Review of computed antibody Fv mutants against a helix-hairpin-helix domain

The target is a helix-hairpin-helix DNA-binding motif class 1 domain-containing protein from Pseudomonadota; the motif is a common DNA-binding fold. The binder is an antibody Fv, with heavy chain H: and light chain L:. Residues without a prefix belong to the target, and numbering runs sequentially along each chain. Every structure here was modelled, and every statement about binding is a computed prediction, not a laboratory result.

Target sequence: MPLREKRRLFRALIKISGVGAKLAITILSGTNVNGFIQSVINEDIDALVHLPGIGKKTAERLVVEMKERFLKSQMRKAKLLARI
Starting Fv, the first parent: VH: QVQLVQSGAEVKKPGSSVKVSCKASGGIVSSPKDSWVRQAPGQGLEWMGWISPIFDFENYAQKFQGRVIITADESSNTAYMELNSLKSEDTAVYYCAKLVYVVKFSGGKKTVERKQIWGQGTMVTVSS VL: DIVLTQTPLSLPVSLGDQASISCRSSQSLLENSGHAYLHWYLQKPGQSPKLLIYKASKRQSGVPDRFSGSGSGTDFTLKISRVEAEDLGVYFCSQYSPSNNVTFGAGTKLELK

Predicted complex (target, then binder):
């Protein structure tokens, strides 16, 4: 992964509550970045808790916060459409 | 009754490029993952890659690395797959598959459903 | 890459029969999560594939309970307890790979005798 792309992904990760610089570096240094991203997208708590540095509370928070981010722009669009 | 609608069939010459679109319609949706799969005539399914715009992350199958570009426009819930340097072996039906959050209002209550849905397929024929 | 081998490739049935389709993986699909990330799809004639079973045994919402999946490790089975006309088509198994690969079996065609 090119250095510039690692910096962008690092910034996205540290915005998540409970994901500090150490955990973000661990995720990016690992061979399982794809697995991490897919597990978050799939809301797969069981997969997430088996990654280094991720406990059950952190995994639950990741899933909730990322789901909210996935929905954010579409919820604004839904409110606009409902108004019309 | 959210559905994915793909662009129409295309006939292409070897060496050219194709760009297929895939738009989610029929509801209020968010798509955290856009995947593309193809199926040559009479053959099985072949994964091409997926992207997640919010993570700015893409993962392409090694076979297509360097020839495929998958993109998305989140505001329109439309994904695109571009395949360059077409060969006769690229003749196939190309499917988009999205993991979507579908927002429904029922009985005055908001519900959110997460599911995988597929487009109808786009036939791309590569011949001289 | 993980190779998925399906048997049989063609399965002739009468309506009302039980049907059983096998998928064998070239390596174990069991993950530390305790789940095997093996999935089953149905492609009806003239239609796109649709997910039936995920994580070996879990039915997607709206899938009839006559479909069941089982297995772990390398050997997986999809069963249909009573075949209906709407079940005809090609069944694919698929796996999620930690190495970023997704692969499909070659398919099993469920067809009338």

In the starting model, the heavy chain covered most of the site. H:F55 and H:F57 in CDR-H2 lay against a nonpolar surface that included L9, V33, I37, V40 and I41. H:I54 sat on M66, R69 and F70, while H:Y101 in CDR-H3 packed on K67, F70 and L71 and hydrogen-bonded to E43. The light chain faced a more polar edge, where L:H35 hydrogen-bonded to D46 and L:K55 formed a salt bridge with D44.

1. The first mutant combined H:S52L in CDR-H2 with H:V112I in CDR-H3. H:S52 only grazed I41, whereas H:V112 packed on K67 and L71. The pair was predicted to bind more weakly, so the parent stayed. H:L52 now reached I37 and H:I112 kept its predecessor's contacts, but the pose shifted and H:F55 came away from I37 and V40. The bulkier leucine may have crowded its neighbor, though the two mutations were not separated.

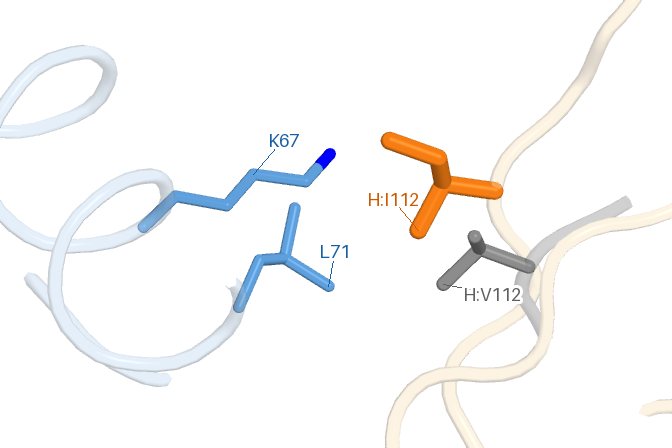
H:V112I beside K67 and L71, with the old side chain in gray, the new one in orange and the target's residues in blue. Each close-up shows one of several predicted models, with close polar atoms joined by dashes; the text follows the consensus of the predictions, so the two can differ.

2. H:P32V in CDR-H1 was paired with H:K110I in CDR-H3. H:P32 packed on I41 and F70; H:K110 made only marginal contact with M75. This mutant was predicted to bind more tightly and became the parent. H:V32 held the same two residues, while H:I110 packed on M75, A78 and K79. A nonpolar side chain probably suits M75 and A78 better than a charged lysine, but the share owed to each mutation is unknown.

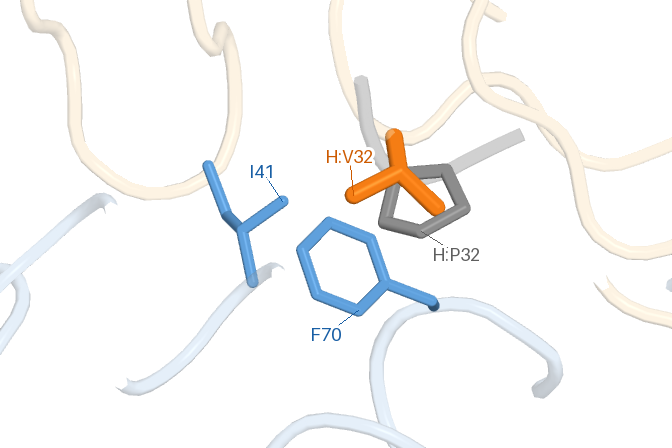
H:P32V beside I41 and F70.

3. Two CDR-L3 mutations followed, L:S97N and L:N100Y. L:S97 lightly touched N34 and Q38, and L:N100 hydrogen-bonded to N34. Predicted binding was about the same, and the parent was kept. Neither new side chain held a steady contact, although H:F55 gained packing on L13. The lost hydrogen bond to N34 was perhaps worth little.

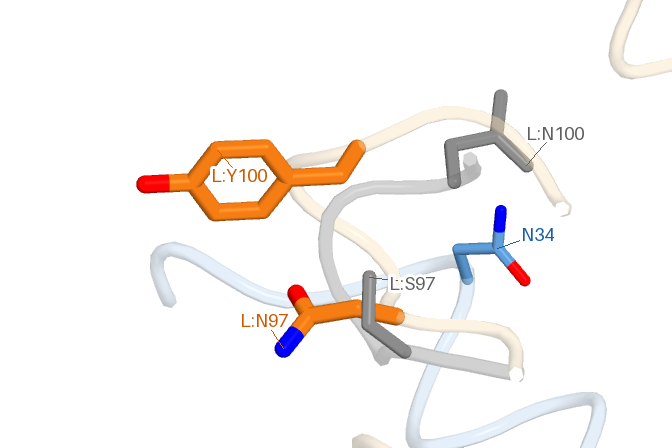
L:S97N and L:N100Y near N34.

4. Next came H:K33Q in CDR-H1 with H:I54A in CDR-H2. In the parent, H:K33 had no steady partner, while H:I54 packed on M66, R69 and F70. The prediction barely moved, and the parent stood. H:Q33 packed on I41, and the much smaller H:A54 kept only F70. The new contact may have offset the lost packing, but the pair cannot show that.

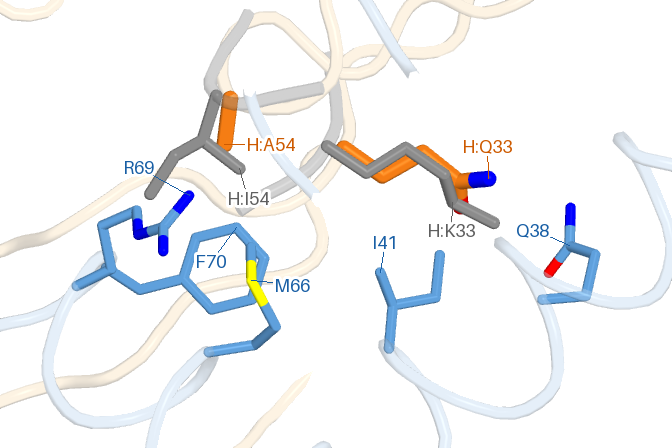
H:K33Q and H:I54A, with Q38, I41, M66, R69 and F70 drawn.

5. On the light chain, L:N32W in CDR-L1 was joined by L:P98T in CDR-L3. L:N32 merely brushed H50, and the backbone of L:P98 hydrogen-bonded to N32. Again there was no meaningful predicted change, and the parent remained. L:W32 spread over N32, G35, F36, A47 and L51, while L:T98 packed on N32 and G35. The contacts do not explain why so much added surface brought no predicted gain.

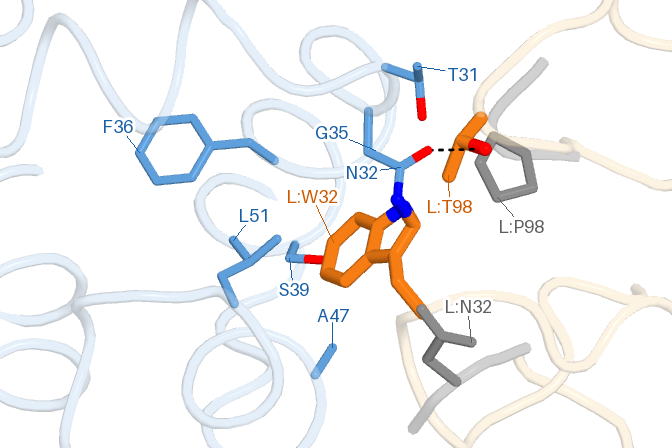
L:N32W and L:P98T, with T31, N32, G35, F36, S39, A47 and L51 drawn.

6. H:Y101P in CDR-H3 was tested with L:S33I in CDR-L1. H:Y101 hydrogen-bonded to E43 and packed on K67, F70 and L71; L:S33 packed on A47. The mutant was predicted to bind far more weakly and was dropped. H:P101 touched only Q74, including a hydrogen bond from its backbone, and L:I33 had no steady contact. Proline offers neither tyrosine's aromatic ring nor its hydroxyl, a likely part of the loss, although L:S33I might also have contributed.

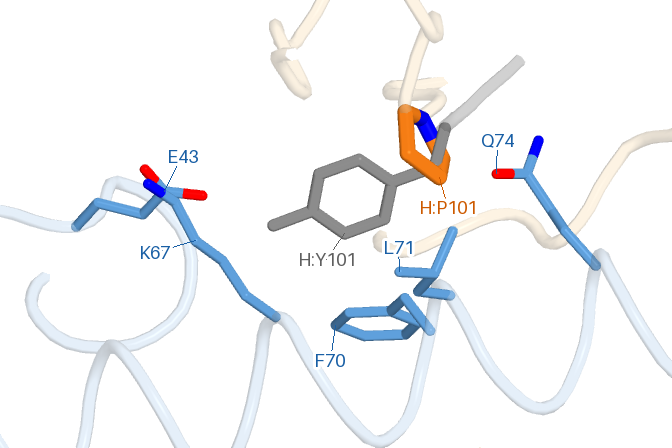
H:Y101P, with E43, K67, F70, L71 and Q74 drawn.

7. H:I54D in CDR-H2 came with L:Y37H in CDR-L1. H:I54 packed on M66, R69 and F70, and L:Y37 hydrogen-bonded to D44. No clear difference in binding was predicted, so the parent carried on. H:D54 kept only F70 and L:H37 hardly met D44, while H:R114 gained a salt bridge with E43. That new charge pairing may have compensated for the lost contacts.

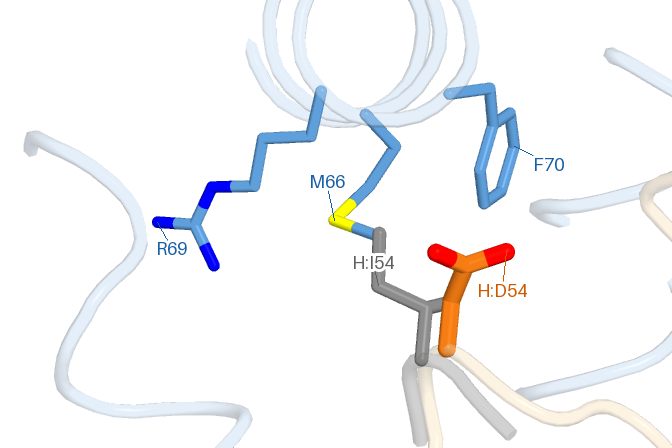
H:I54D beside M66, R69 and F70.

8. This mutant carried H:W50N in CDR-H2 and H:F105W in CDR-H3. H:W50 packed on I37 and Q38; H:F105 packed on A82. Predicted binding held level, leaving the parent in place. H:N50 lost steady contact with the target, whereas H:W105 still packed on A82. The packing of H:W50 may therefore contribute little, unless H:F105W masked a cost.

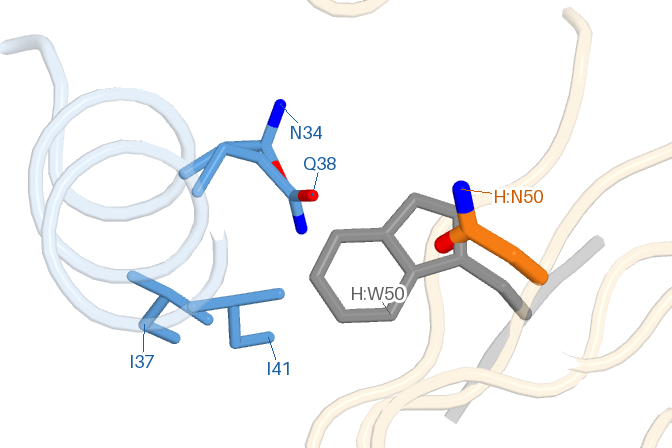
H:W50N, with N34, I37, Q38 and I41 drawn.

9. Two CDR-H2 residues changed together, H:I54V and H:F57P. H:I54 packed on M66, R69 and F70, while H:F57 packed on V33, N34 and I37. The mutant was predicted to bind far more weakly, and the parent was retained. The model did not settle on a reliable arrangement, so no new contacts can be read from it. Losing the aromatic ring at H:57 is a plausible cause, but the pair leaves it unproven.

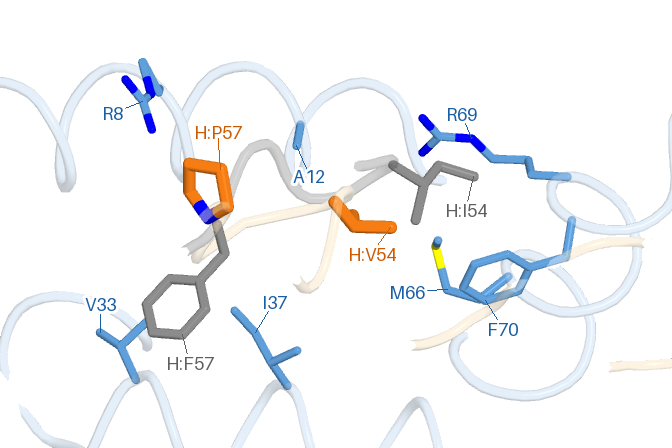
H:I54V and H:F57P laid onto the parent's pose, with R8, A12, V33, I37, M66, R69 and F70 drawn.

10. H:S31N in CDR-H1 was combined with L:N32K in CDR-L1. H:S31 skimmed F70, and L:N32 made slight contact with H50. This mutant was predicted to bind more tightly and became the new parent. H:N31 changed little locally, but L:K32 packed on H50 and hydrogen-bonded to it through its backbone. Elsewhere, H:N59 gained a hydrogen bond to N34. Lysine's positive charge may suit the nearby acidic D44 and D46, though no salt bridge to them appeared and the mutations were not tested apart.

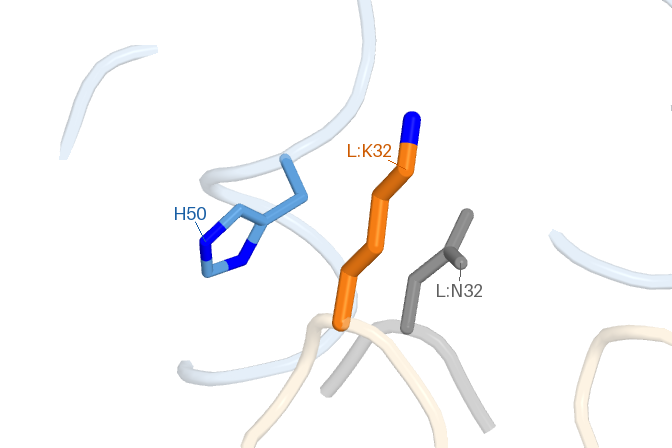
L:N32K beside H50.

11. H:F57Y in CDR-H2 was paired with L:S99N in CDR-L3. H:F57 now packed on L9, V33, N34 and I37, while L:S99 just touched N32. Binding was predicted to be about the same, and the parent was unchanged. H:Y57 kept V33, N34 and I37 and added a hydrogen bond to N34, but lost L9; L:N99 made only passing contact with N34. Tyrosine preserves the aromatic ring, which may be why the change was tolerated.

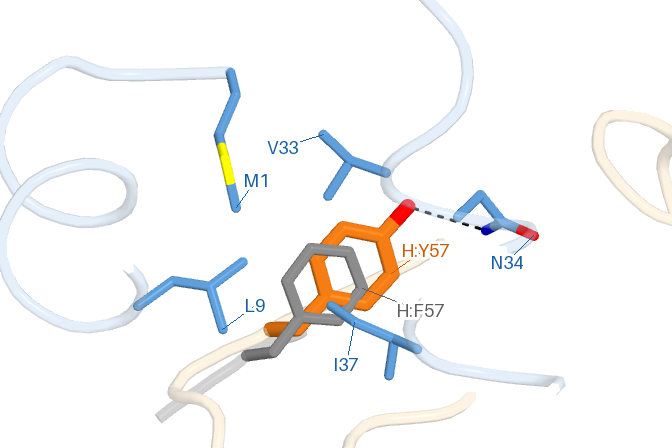
H:F57Y, with M1, L9, V33, N34 and I37 drawn.

12. H:Y101K in CDR-H3 accompanied L:S33D in CDR-L1. H:Y101 again bridged E43, K67, F70 and L71, and L:S33 packed on D46 and A47. The mutant was predicted to bind far more weakly, so the parent held its place. Its modelled pose was too uncertain to assign new contacts. As with H:Y101P, the aromatic ring was gone, a likely contributor, but L:S33D also placed a negative charge near D46.

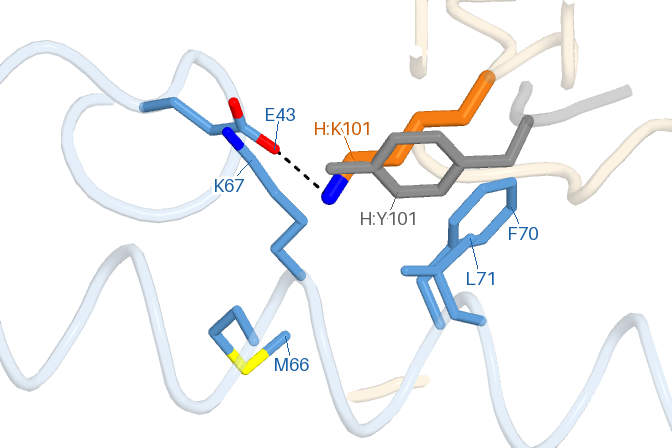
H:Y101K, with E43, M66, K67, F70 and L71 drawn.

13. H:F105V in CDR-H3 was tried with L:S33G in CDR-L1. H:F105 packed on A82, and L:S33 on D46 and A47. The prediction was essentially level, and the parent was kept. H:V105 packed on A78, L81 and A82, whereas L:G33 made only faint contact with D46 and H50. This nonpolar patch seems able to accept a smaller side chain as well as a large aromatic one.

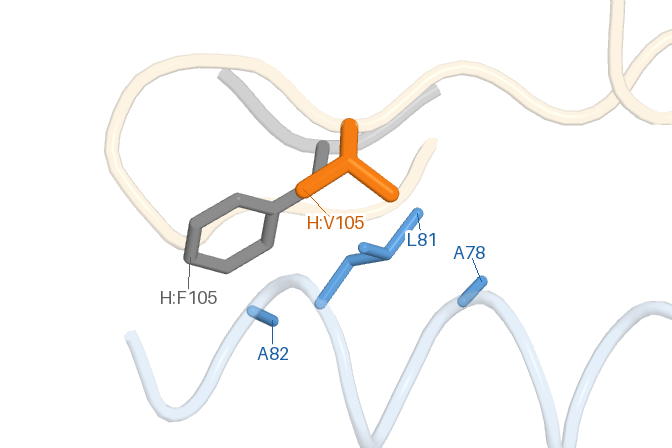
H:F105V beside A78, L81 and A82.

14. Two conservative CDR-H2 mutations came together, H:I54L and H:D56E. H:I54 packed on M66, R69 and F70; H:D56 packed on R8 and formed a salt bridge with it. Predicted binding stayed about the same, with no change of parent. H:L54 kept M66 and F70, and H:E56 still packed on R8, though without a clear salt bridge. Both swaps preserved the side chain's basic character, nonpolar or acidic, which may explain the small effect.

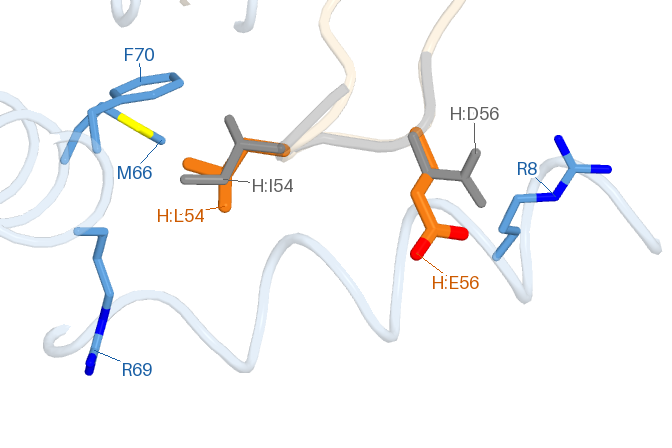
H:I54L and H:D56E, with R8, M66, R69 and F70 drawn.

15. H:I54L returned, this time with H:F57V. The parent's H:I54 covered M66, R69 and F70, and H:F57 covered L9, V33, N34 and I37. The mutant was predicted to bind far more weakly, and the parent stayed. H:L54 kept only F70, H:V57 barely met N34 and I37, and H:F55 lost V40. Because H:I54L had been tolerated beside H:D56E, suspicion falls on the smaller, non-aromatic valine, without excluding a joint effect.

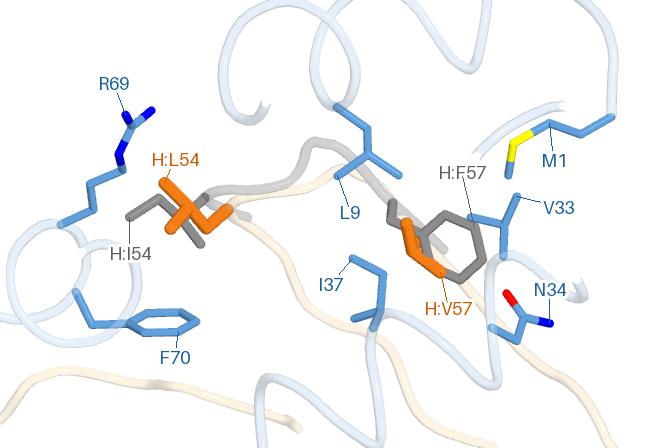
H:I54L and H:F57V, with M1, L9, V33, N34, I37, R69 and F70 drawn.

The best design overall was the mutant from paragraph 10, carrying H:S31N, H:P32V, H:K110I and L:N32K. It was predicted to bind more tightly than the starting Fv, with moderate confidence in its modelled interface.

Final design: VH: QVQLVQSGAEVKKPGSSVKVSCKASGGIVSNVKDSWVRQAPGQGLEWMGWISPIFDFENYAQKFQGRVIITADESSNTAYMELNSLKSEDTAVYYCAKLVYVVKFSGGKITVERKQIWGQGTMVTVSS VL: DIVLTQTPLSLPVSLGDQASISCRSSQSLLEKSGHAYLHWYLQKPGQSPKLLIYKASKRQSGVPDRFSGSGSGTDFTLKISRVEAEDLGVYFCSQYSPSNNVTFGAGTKLELK

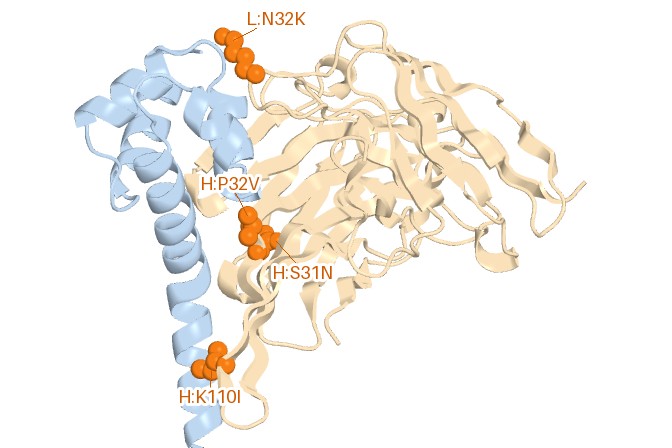
The whole final complex, with the target in pale blue, the binder in pale orange and the side chains that differ from the start shown as orange spheres.

What this target wants from a binder, as far as the predictions go, is aromatic packing on its nonpolar surface. At H:57 they favor phenylalanine or tyrosine against V33, N34 and I37; proline and valine each appeared in much weaker mutants, though always with a change at H:54. At H:101 they favor tyrosine, which combines packing on K67, F70 and L71 with a hydrogen bond to E43. Proline and lysine there both coincided with large losses, though L:S33 changed each time.

H:54 looks more forgiving: alanine, aspartate and leucine all appeared in mutants with level predictions. H:105 accepted phenylalanine, tryptophan or valine near A82. At H:110, isoleucine is a reasonable choice beside M75 and A78, and valine at H:32 kept the contacts with I41 and F70, but their gain was shared.

Along the acidic edge, the predictions favor keeping H:R114 near E43, L:K55 near D44 and L:H35 near D46, although none of these was tested by mutation. Lysine at L:32 is favored beside H50, with the caveat that it arrived with H:S31N. Avoid giving up the aromatic rings at H:57 and H:101, and be wary of adding bulk at H:52, where leucine came with a shifted pose. More contact alone is a poor guide, as the broad but unrewarded reach of L:W32 showed.